Scientist: The target is a response regulator transcription factor from Oxalobacteraceae.

Target sequence: MKKIRVLITDDHELFRRALRYLLEADPAIDVIGEASSGQEACDMAKERLAQVVCVDWRMAKMDGIETIQRLITVMPQIKIIALSAGFEHGTEAKMLAAGADIYINKEDVSGKLLPAIHAFFPRRKLVDGVAPHSGVADI

Starting minibinder: MTEEAMKKFIEVLKEEVENAKREAKKFKEENGGKFPNGMTEKEFSEMLEKEPIIAIKVAEKYLELIKKQ

Computed backbone of the complex, before any changes:
């Protein structure tokens, strides 16, 4: 079974550990690494061919935005989920402007994270033969 | 195993919530009753408690998912 390769970037060990457990409960997901800095995230994402990176805002504000921008430069097709703990003005807008594909408040991660990852990789089903040459496009 | 280990992890997280409350009280005593940015003691405590509370919710979701599988 081909798994979605997910990298976690968060400098808070207890939250990162809880997040890893949640992701690993989904058999379609392979947590390929954990990074505690933007540089480490970029190196791991390229080395391990990450498909999704969860990026935490609390890794120093400039480093978080820079991390997103560098990830897109190195891996233009990577999906980036921006996470923050909540009360910081403009965080969502800034992370989306930097190139994050979606923003999730950490308070909503338990309900929204897994569906968001799956939404990036929908299975395409051919019914009634409308697009024959693209029949193997999605996995 | 995984369920038992996760329940123990949740207890660690609950203790971190209590530790955050104790740290807020200690901070009050050490700083003459003042908190950063004009916060109340309650607001400061809630700021420190936020990460472990969120982690508990995530860990509880994990338990829910493995019990269904």

Colleague: All structures and shifts in binding here are computed, not measured.

Scientist: Would a variant with E16Q, E51K and Y62M bind better or worse than the starting design?

Colleague: Worse, the predictions say. Originally, Glu16 on the binder's first helix lies against target Leu14. On its second helix, Glu51 meets target His12, and Tyr62 covers target Tyr21, Leu22 and Ala25. The variant cannot be placed reliably on the target, and the blame can't be assigned to any one change.

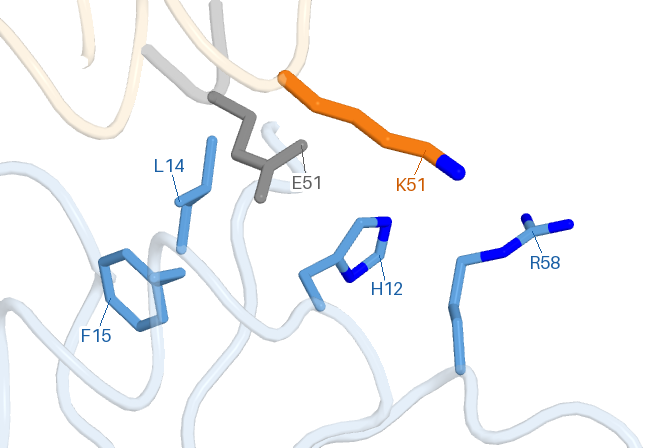
E51K near target His12, Leu14, Phe15 and Arg58, with the old side chain gray, the new one orange and target residues blue. The close-ups each come from a single predicted structure, whose polar contacts are dashed; a bond that most other predictions lack is treated as absent in the text.

Scientist: E51R alone: keep or toss?

Colleague: Toss; predicted binding worsens. Binder Glu51 rests against target His12, whereas the arginine variant has no dependable placement. Lysine here was also part of a losing round, so a positive charge may be unwelcome, perhaps because target Arg58 is nearby.

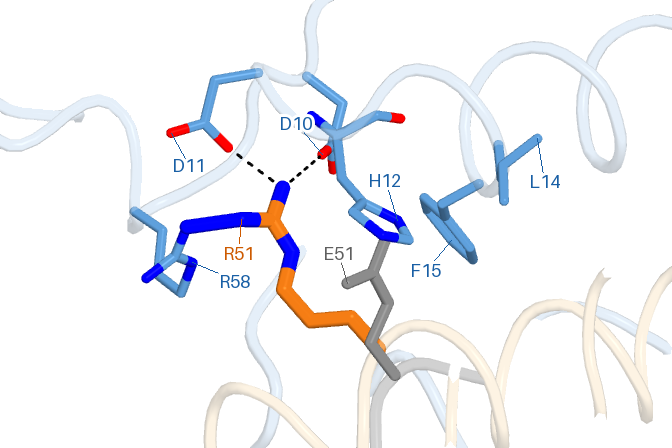
E51R with target Asp10, Asp11, His12, Leu14, Phe15 and Arg58.

Scientist: Is Y62F something I'd regret ordering?

Colleague: Not really; modelled binding is about the same. Without the hydroxyl, the binder's ring still covers target Tyr21 and Ala25, though it loses Leu22. The hydroxyl seems dispensable, but with no gain, the starting design stays.

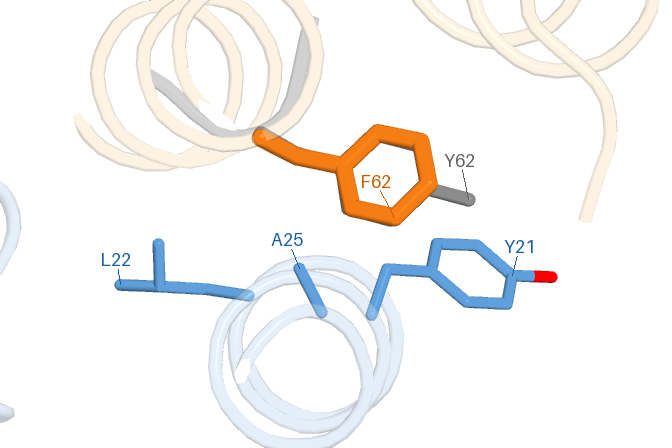
Y62F beside target Tyr21, Leu22 and Ala25.

Scientist: Is binding gained or reduced with V58L?

Colleague: Gained, by prediction, making this the best design so far. On the binder's second helix, Val58 touches target Ala18 and Leu22. The longer leucine reaches target Phe15, Ala18, Leu19, Val109 and Ser110, probably filling this largely nonpolar hollow better. Binder Glu51 also acquires a hydrogen bond to target His12 and a salt bridge to target Arg58.

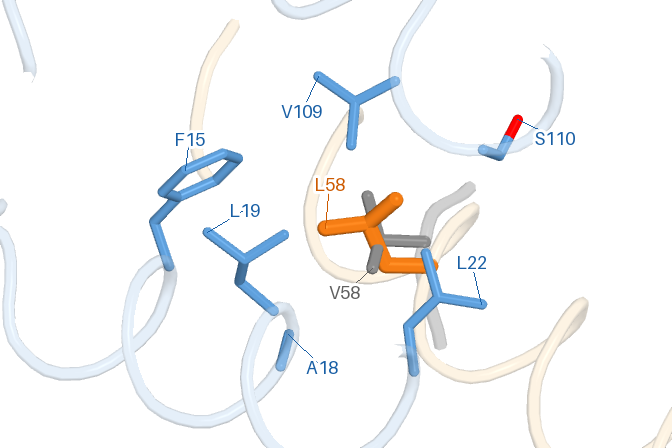
V58L among target Phe15, Ala18, Leu19, Leu22, Val109 and Ser110.

Scientist: With Leu58 carried forward, is the F9I variant a stronger binder?

Colleague: No, it's predicted to be far weaker. Phe9, on the binder's first helix, lies across target Arg17, Ala18 and Tyr21. With isoleucine, no convincing complex emerges. It is hydrophobic too, but its branched shape may be a poor substitute for a broad, flat ring.

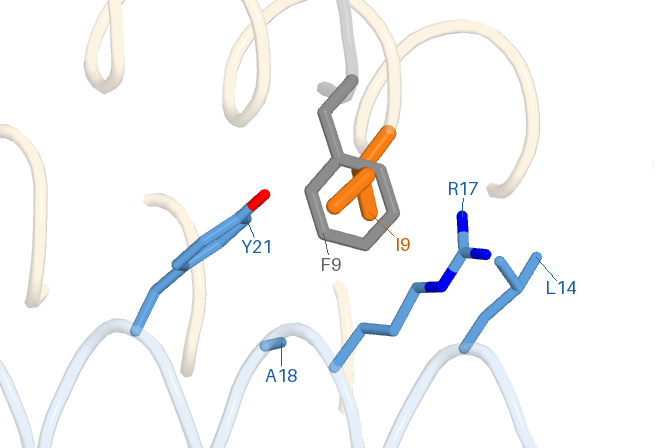
F9I with target Leu14, Arg17, Ala18 and Tyr21.

Scientist: Does combining M1I, L13F and I54L sacrifice binding strength?

Colleague: Yes, a great deal of predicted strength. Beforehand, Met1 at the binder's tip touches target Tyr21, Leu13 on its first helix meets target Leu14, and Ile54 on its second fits against target Phe15, Lys106 and Glu107. Afterward, the binder's position is uncertain. All the replacements are nonpolar, which suggests a problem of shape, though it's unclear at which position.

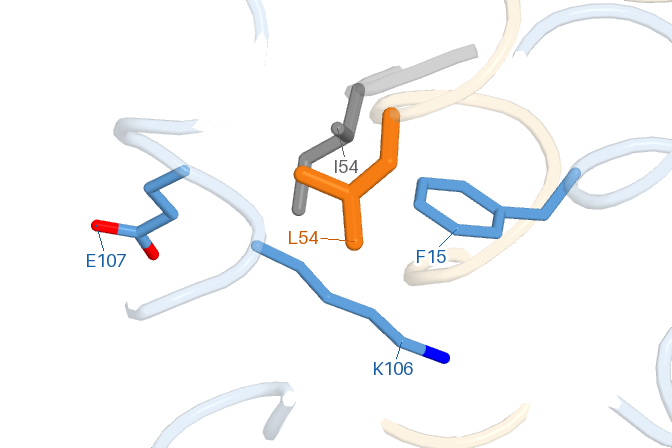
I54L beside target Phe15, Lys106 and Glu107.

Scientist: Would F9L bind better or worse than the best design so far?

Colleague: Far worse, as modelled. The contacts of binder Phe9 with target Arg17, Ala18 and Tyr21 again give way to an unreliable arrangement. Leucine suits helices well, so isoleucine's weaker helix preference is unlikely to be the whole explanation at this position.

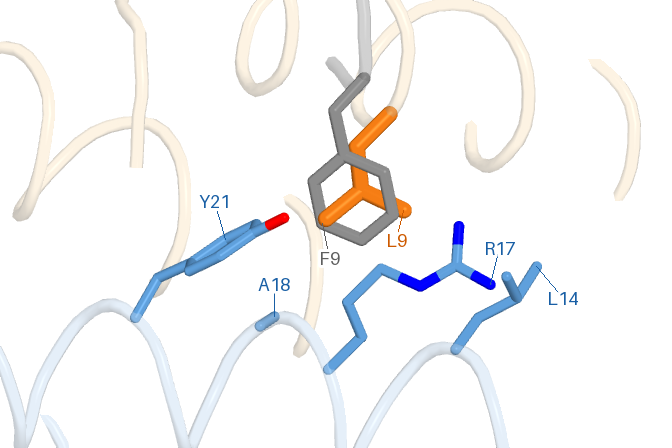
F9L with target Leu14, Arg17, Ala18 and Tyr21.

Scientist: And F9A, keep or toss?

Colleague: Toss; computed binding falls steeply, with no trustworthy fit to the target. Alanine leaves only a methyl group where the ring spans target Arg17, Ala18 and Tyr21. Since small and large aliphatic replacements all fail, this patch probably needs the ring's size and flatness.

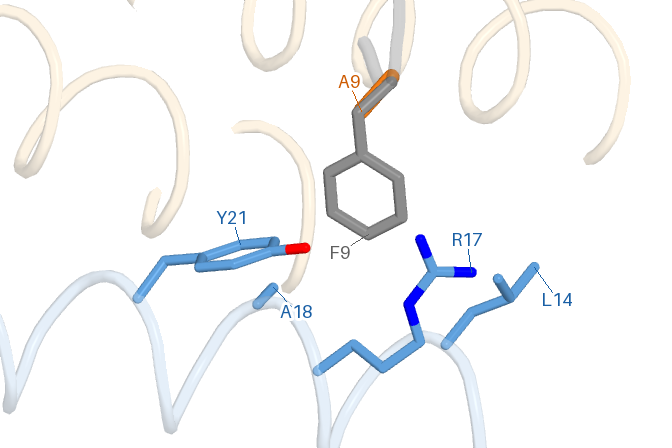
F9A, superimposed on the earlier design's pose, with target Leu14, Arg17, Ala18 and Tyr21.

Scientist: Would I regret ordering K57N?

Colleague: Probably; binding is expected to get worse. Lys57, on the binder's second helix, only grazes target Ser110, and asparagine makes no consistent contact. Elsewhere, binder Lys50 stops nestling against target Ala85, and binder Glu51 loses its hydrogen bond to target His12. Asparagine is a poorer helix former and might unsettle this stretch.

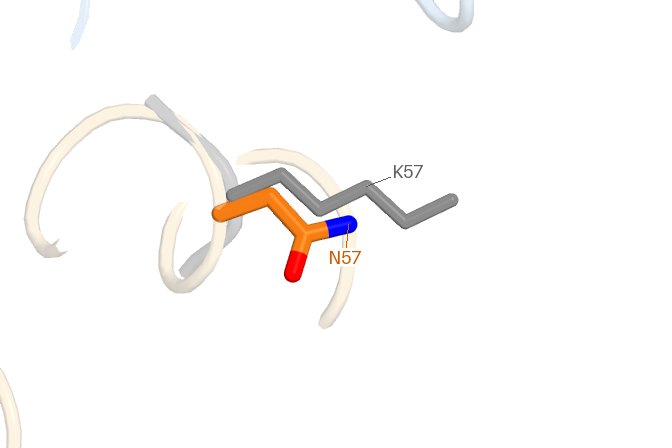
K57N on the binder, with no target residue close enough to be drawn.

Scientist: Does K50N gain or lose binding?

Colleague: Neither, in the predictions, so Lys50 stays. From the binder's second helix, it hydrogen-bonds to the backbone of target Ala85, lies against Ala85, Phe87 and Glu107, and forms a salt bridge with that glutamate. Asparagine keeps only target Phe87, and binder Glu51 loses its bonds to target His12 and Arg58. The contacts don't explain why these losses are tolerated.

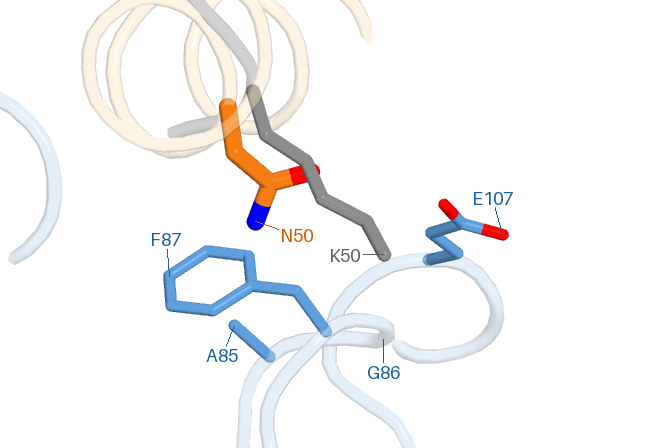
K50N near target Ala85, Gly86, Phe87 and Glu107.

Scientist: Is the K61E variant a stronger binder?

Colleague: No, it's modelled as weaker. Lys61, on the binder's second helix, lies along target Leu22 and Ser110. Glutamate hydrogen-bonds to that serine but gives up the packing, which may depend on lysine's longer hydrocarbon stem. Binder Glu51 also loses its salt bridge to target Arg58, and binder Leu65 its contact with target Ala25.

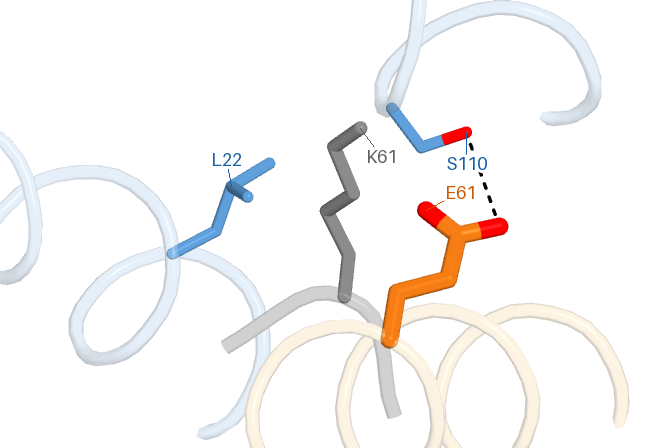
K61E beside target Leu22 and Ser110.

Scientist: Do M6A, N37D and Y62F together sacrifice strength?

Colleague: No, predicted strength improves, and all three join Leu58 in the best design so far. On the binder's first helix, Ala6 touches target Tyr21 as methionine did. Binder loop residue 37 has no lasting contact in either form, and binder Phe62 keeps tyrosine's contacts with target Tyr21 and Ala25.

The differences lie elsewhere. Binder Met1 now reaches target Arg20 and Glu24, and the backbone of binder Ala5 hydrogen-bonds to target Tyr21. Meanwhile, binder Met47 and Lys50 leave target Phe87, and binder Glu51 loses its hydrogen bond to target His12. A smaller residue 6 may let the first helix settle closer, but no change can take sole credit. Y62F alone was neutral in the starting design.

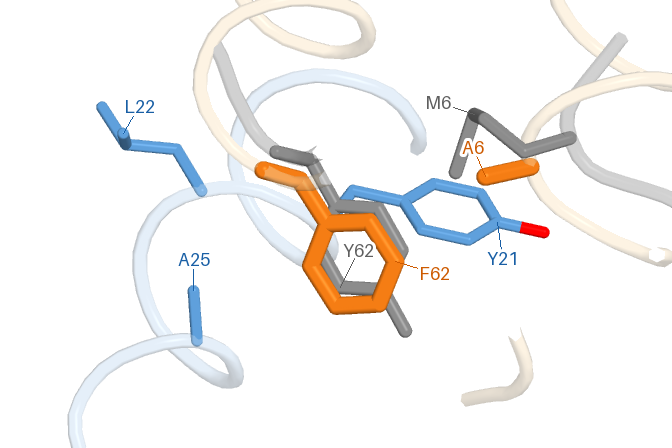
Y62F and M6A with target Tyr21, Leu22 and Ala25.

Scientist: Would M47E bind better or worse than that design?

Colleague: Neither; it's predicted to be about the same, and isn't carried forward. Met47, on the binder's second helix, has no persistent target contact, and glutamate merely brushes target Phe87. Binder Lys50 loses its packing against target Glu107. Position 47 appears peripheral enough to accept a charge.

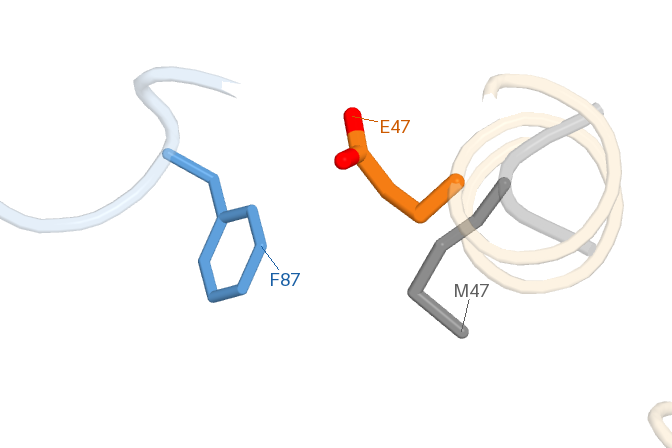
M47E near target Phe87.

Scientist: A55G: keep or toss?

Colleague: Either, since computed binding is unaffected; Ala55 stays. On the binder's second helix, it lightly touches target Leu14 and Ala18, while glycine skims only Ala18. Binder Met47 and Lys50 regain target Phe87, but binder Glu51 approaches the like charge of target Asp56. These effects may offset each other.

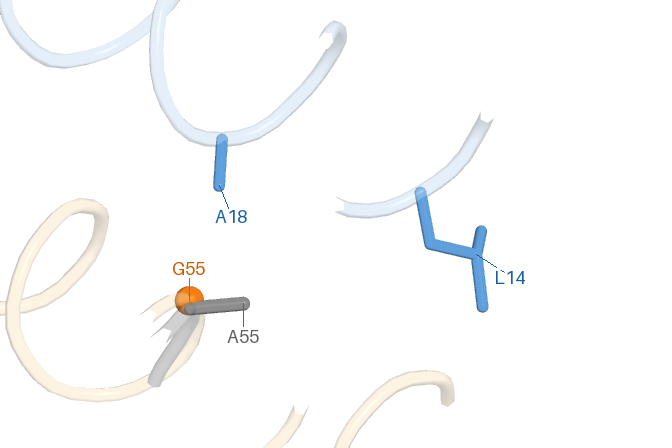
A55G beside target Leu14 and Ala18.

Scientist: Would I regret ordering A6R, K50Q and A55F together?

Colleague: Probably; predicted binding gets much worse, and the complex has no reliable arrangement. Beforehand, binder Ala6 meets target Tyr21, binder Lys50 bonds to target Ala85 and Glu107, and binder Ala55 grazes target Leu14 and Ala18. Since position 50 tolerated asparagine, crowding from bulk at either alanine is the likelier cause, though this round doesn't isolate it.

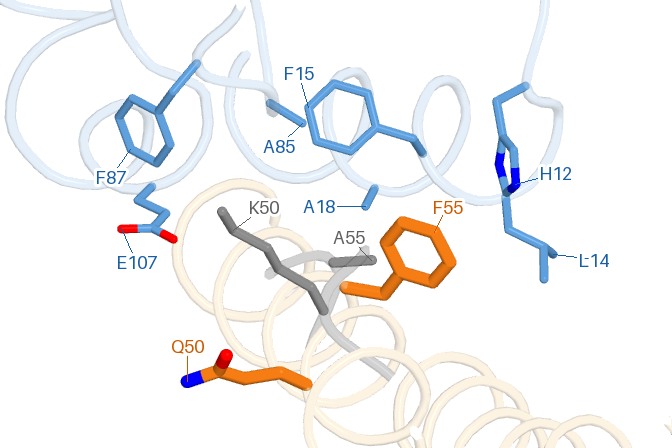
K50Q and A55F, superimposed on the earlier design's pose, with target His12, Leu14, Phe15, Ala18, Ala85, Phe87 and Glu107.

Scientist: Is binding gained or reduced with A59V?

Colleague: Gained, as modelled, and this becomes the best design so far. Ala59, on the binder's second helix, makes no regular contact, whereas valine reaches target Ala18 and Tyr21. Its extra methyl groups probably fill a gap beside the patch that binder Phe9 covers.

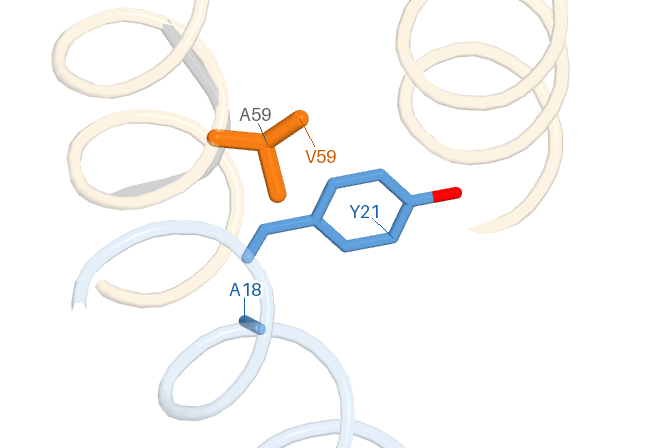
A59V with target Ala18 and Tyr21.

Scientist: Do A5G, E16D and M47E make a stronger binder?

Colleague: No, it's expected to bind about as well, so they aren't kept. Binder Gly5 retains the hydrogen bond to target Tyr21, which needs only backbone. Binder Asp16 meets target Leu14 as glutamate did, and binder Glu47 sits against target Phe87, which methionine only brushed. Binder Lys50 loses packing against target Glu107, perhaps cancelling that gain.

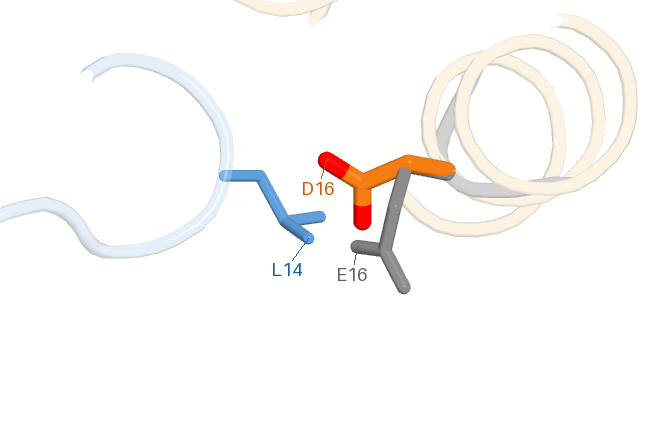
E16D beside target Leu14.

Scientist: Which design comes out best overall?

Colleague: The one carrying M6A, N37D, V58L, A59V and Y62F. It is predicted to bind far better than the start, with a confidently modelled interface.

Its sequence: MTEEAAKKFIEVLKEEVENAKREAKKFKEENGGKFPDGMTEKEFSEMLEKEPIIAIKLVEKFLELIKKQ

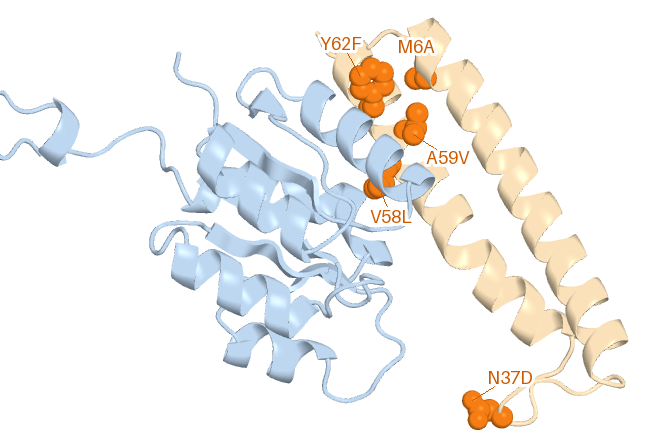
The final complex, with the target pale blue, the binder pale orange and side chains that differ from the start as orange spheres.

Scientist: What does this target want from a binder?

Colleague: The predictions favor well-fitted nonpolar coverage of the target helix from Leu14 to Ala25. On the binder, that means phenylalanine at 9, leucine at 58 reaching toward target Phe15, Leu19 and Val109, and valine at 59 against target Ala18 and Tyr21. Either phenylalanine or tyrosine serves at binder position 62, and lysine is favored over the replacements tried at 57 and 61. Small residues at 6 and 55, along with binder Leu13 and Ile54, look worth preserving, though that evidence comes mostly from combined changes.

Binder positions 47 and 50 seem forgiving. The predictions argue against replacing the ring at 9 with an aliphatic side chain or putting a positive charge at 51, where the final design's glutamate meets target Phe15 and forms a salt bridge with target Lys106.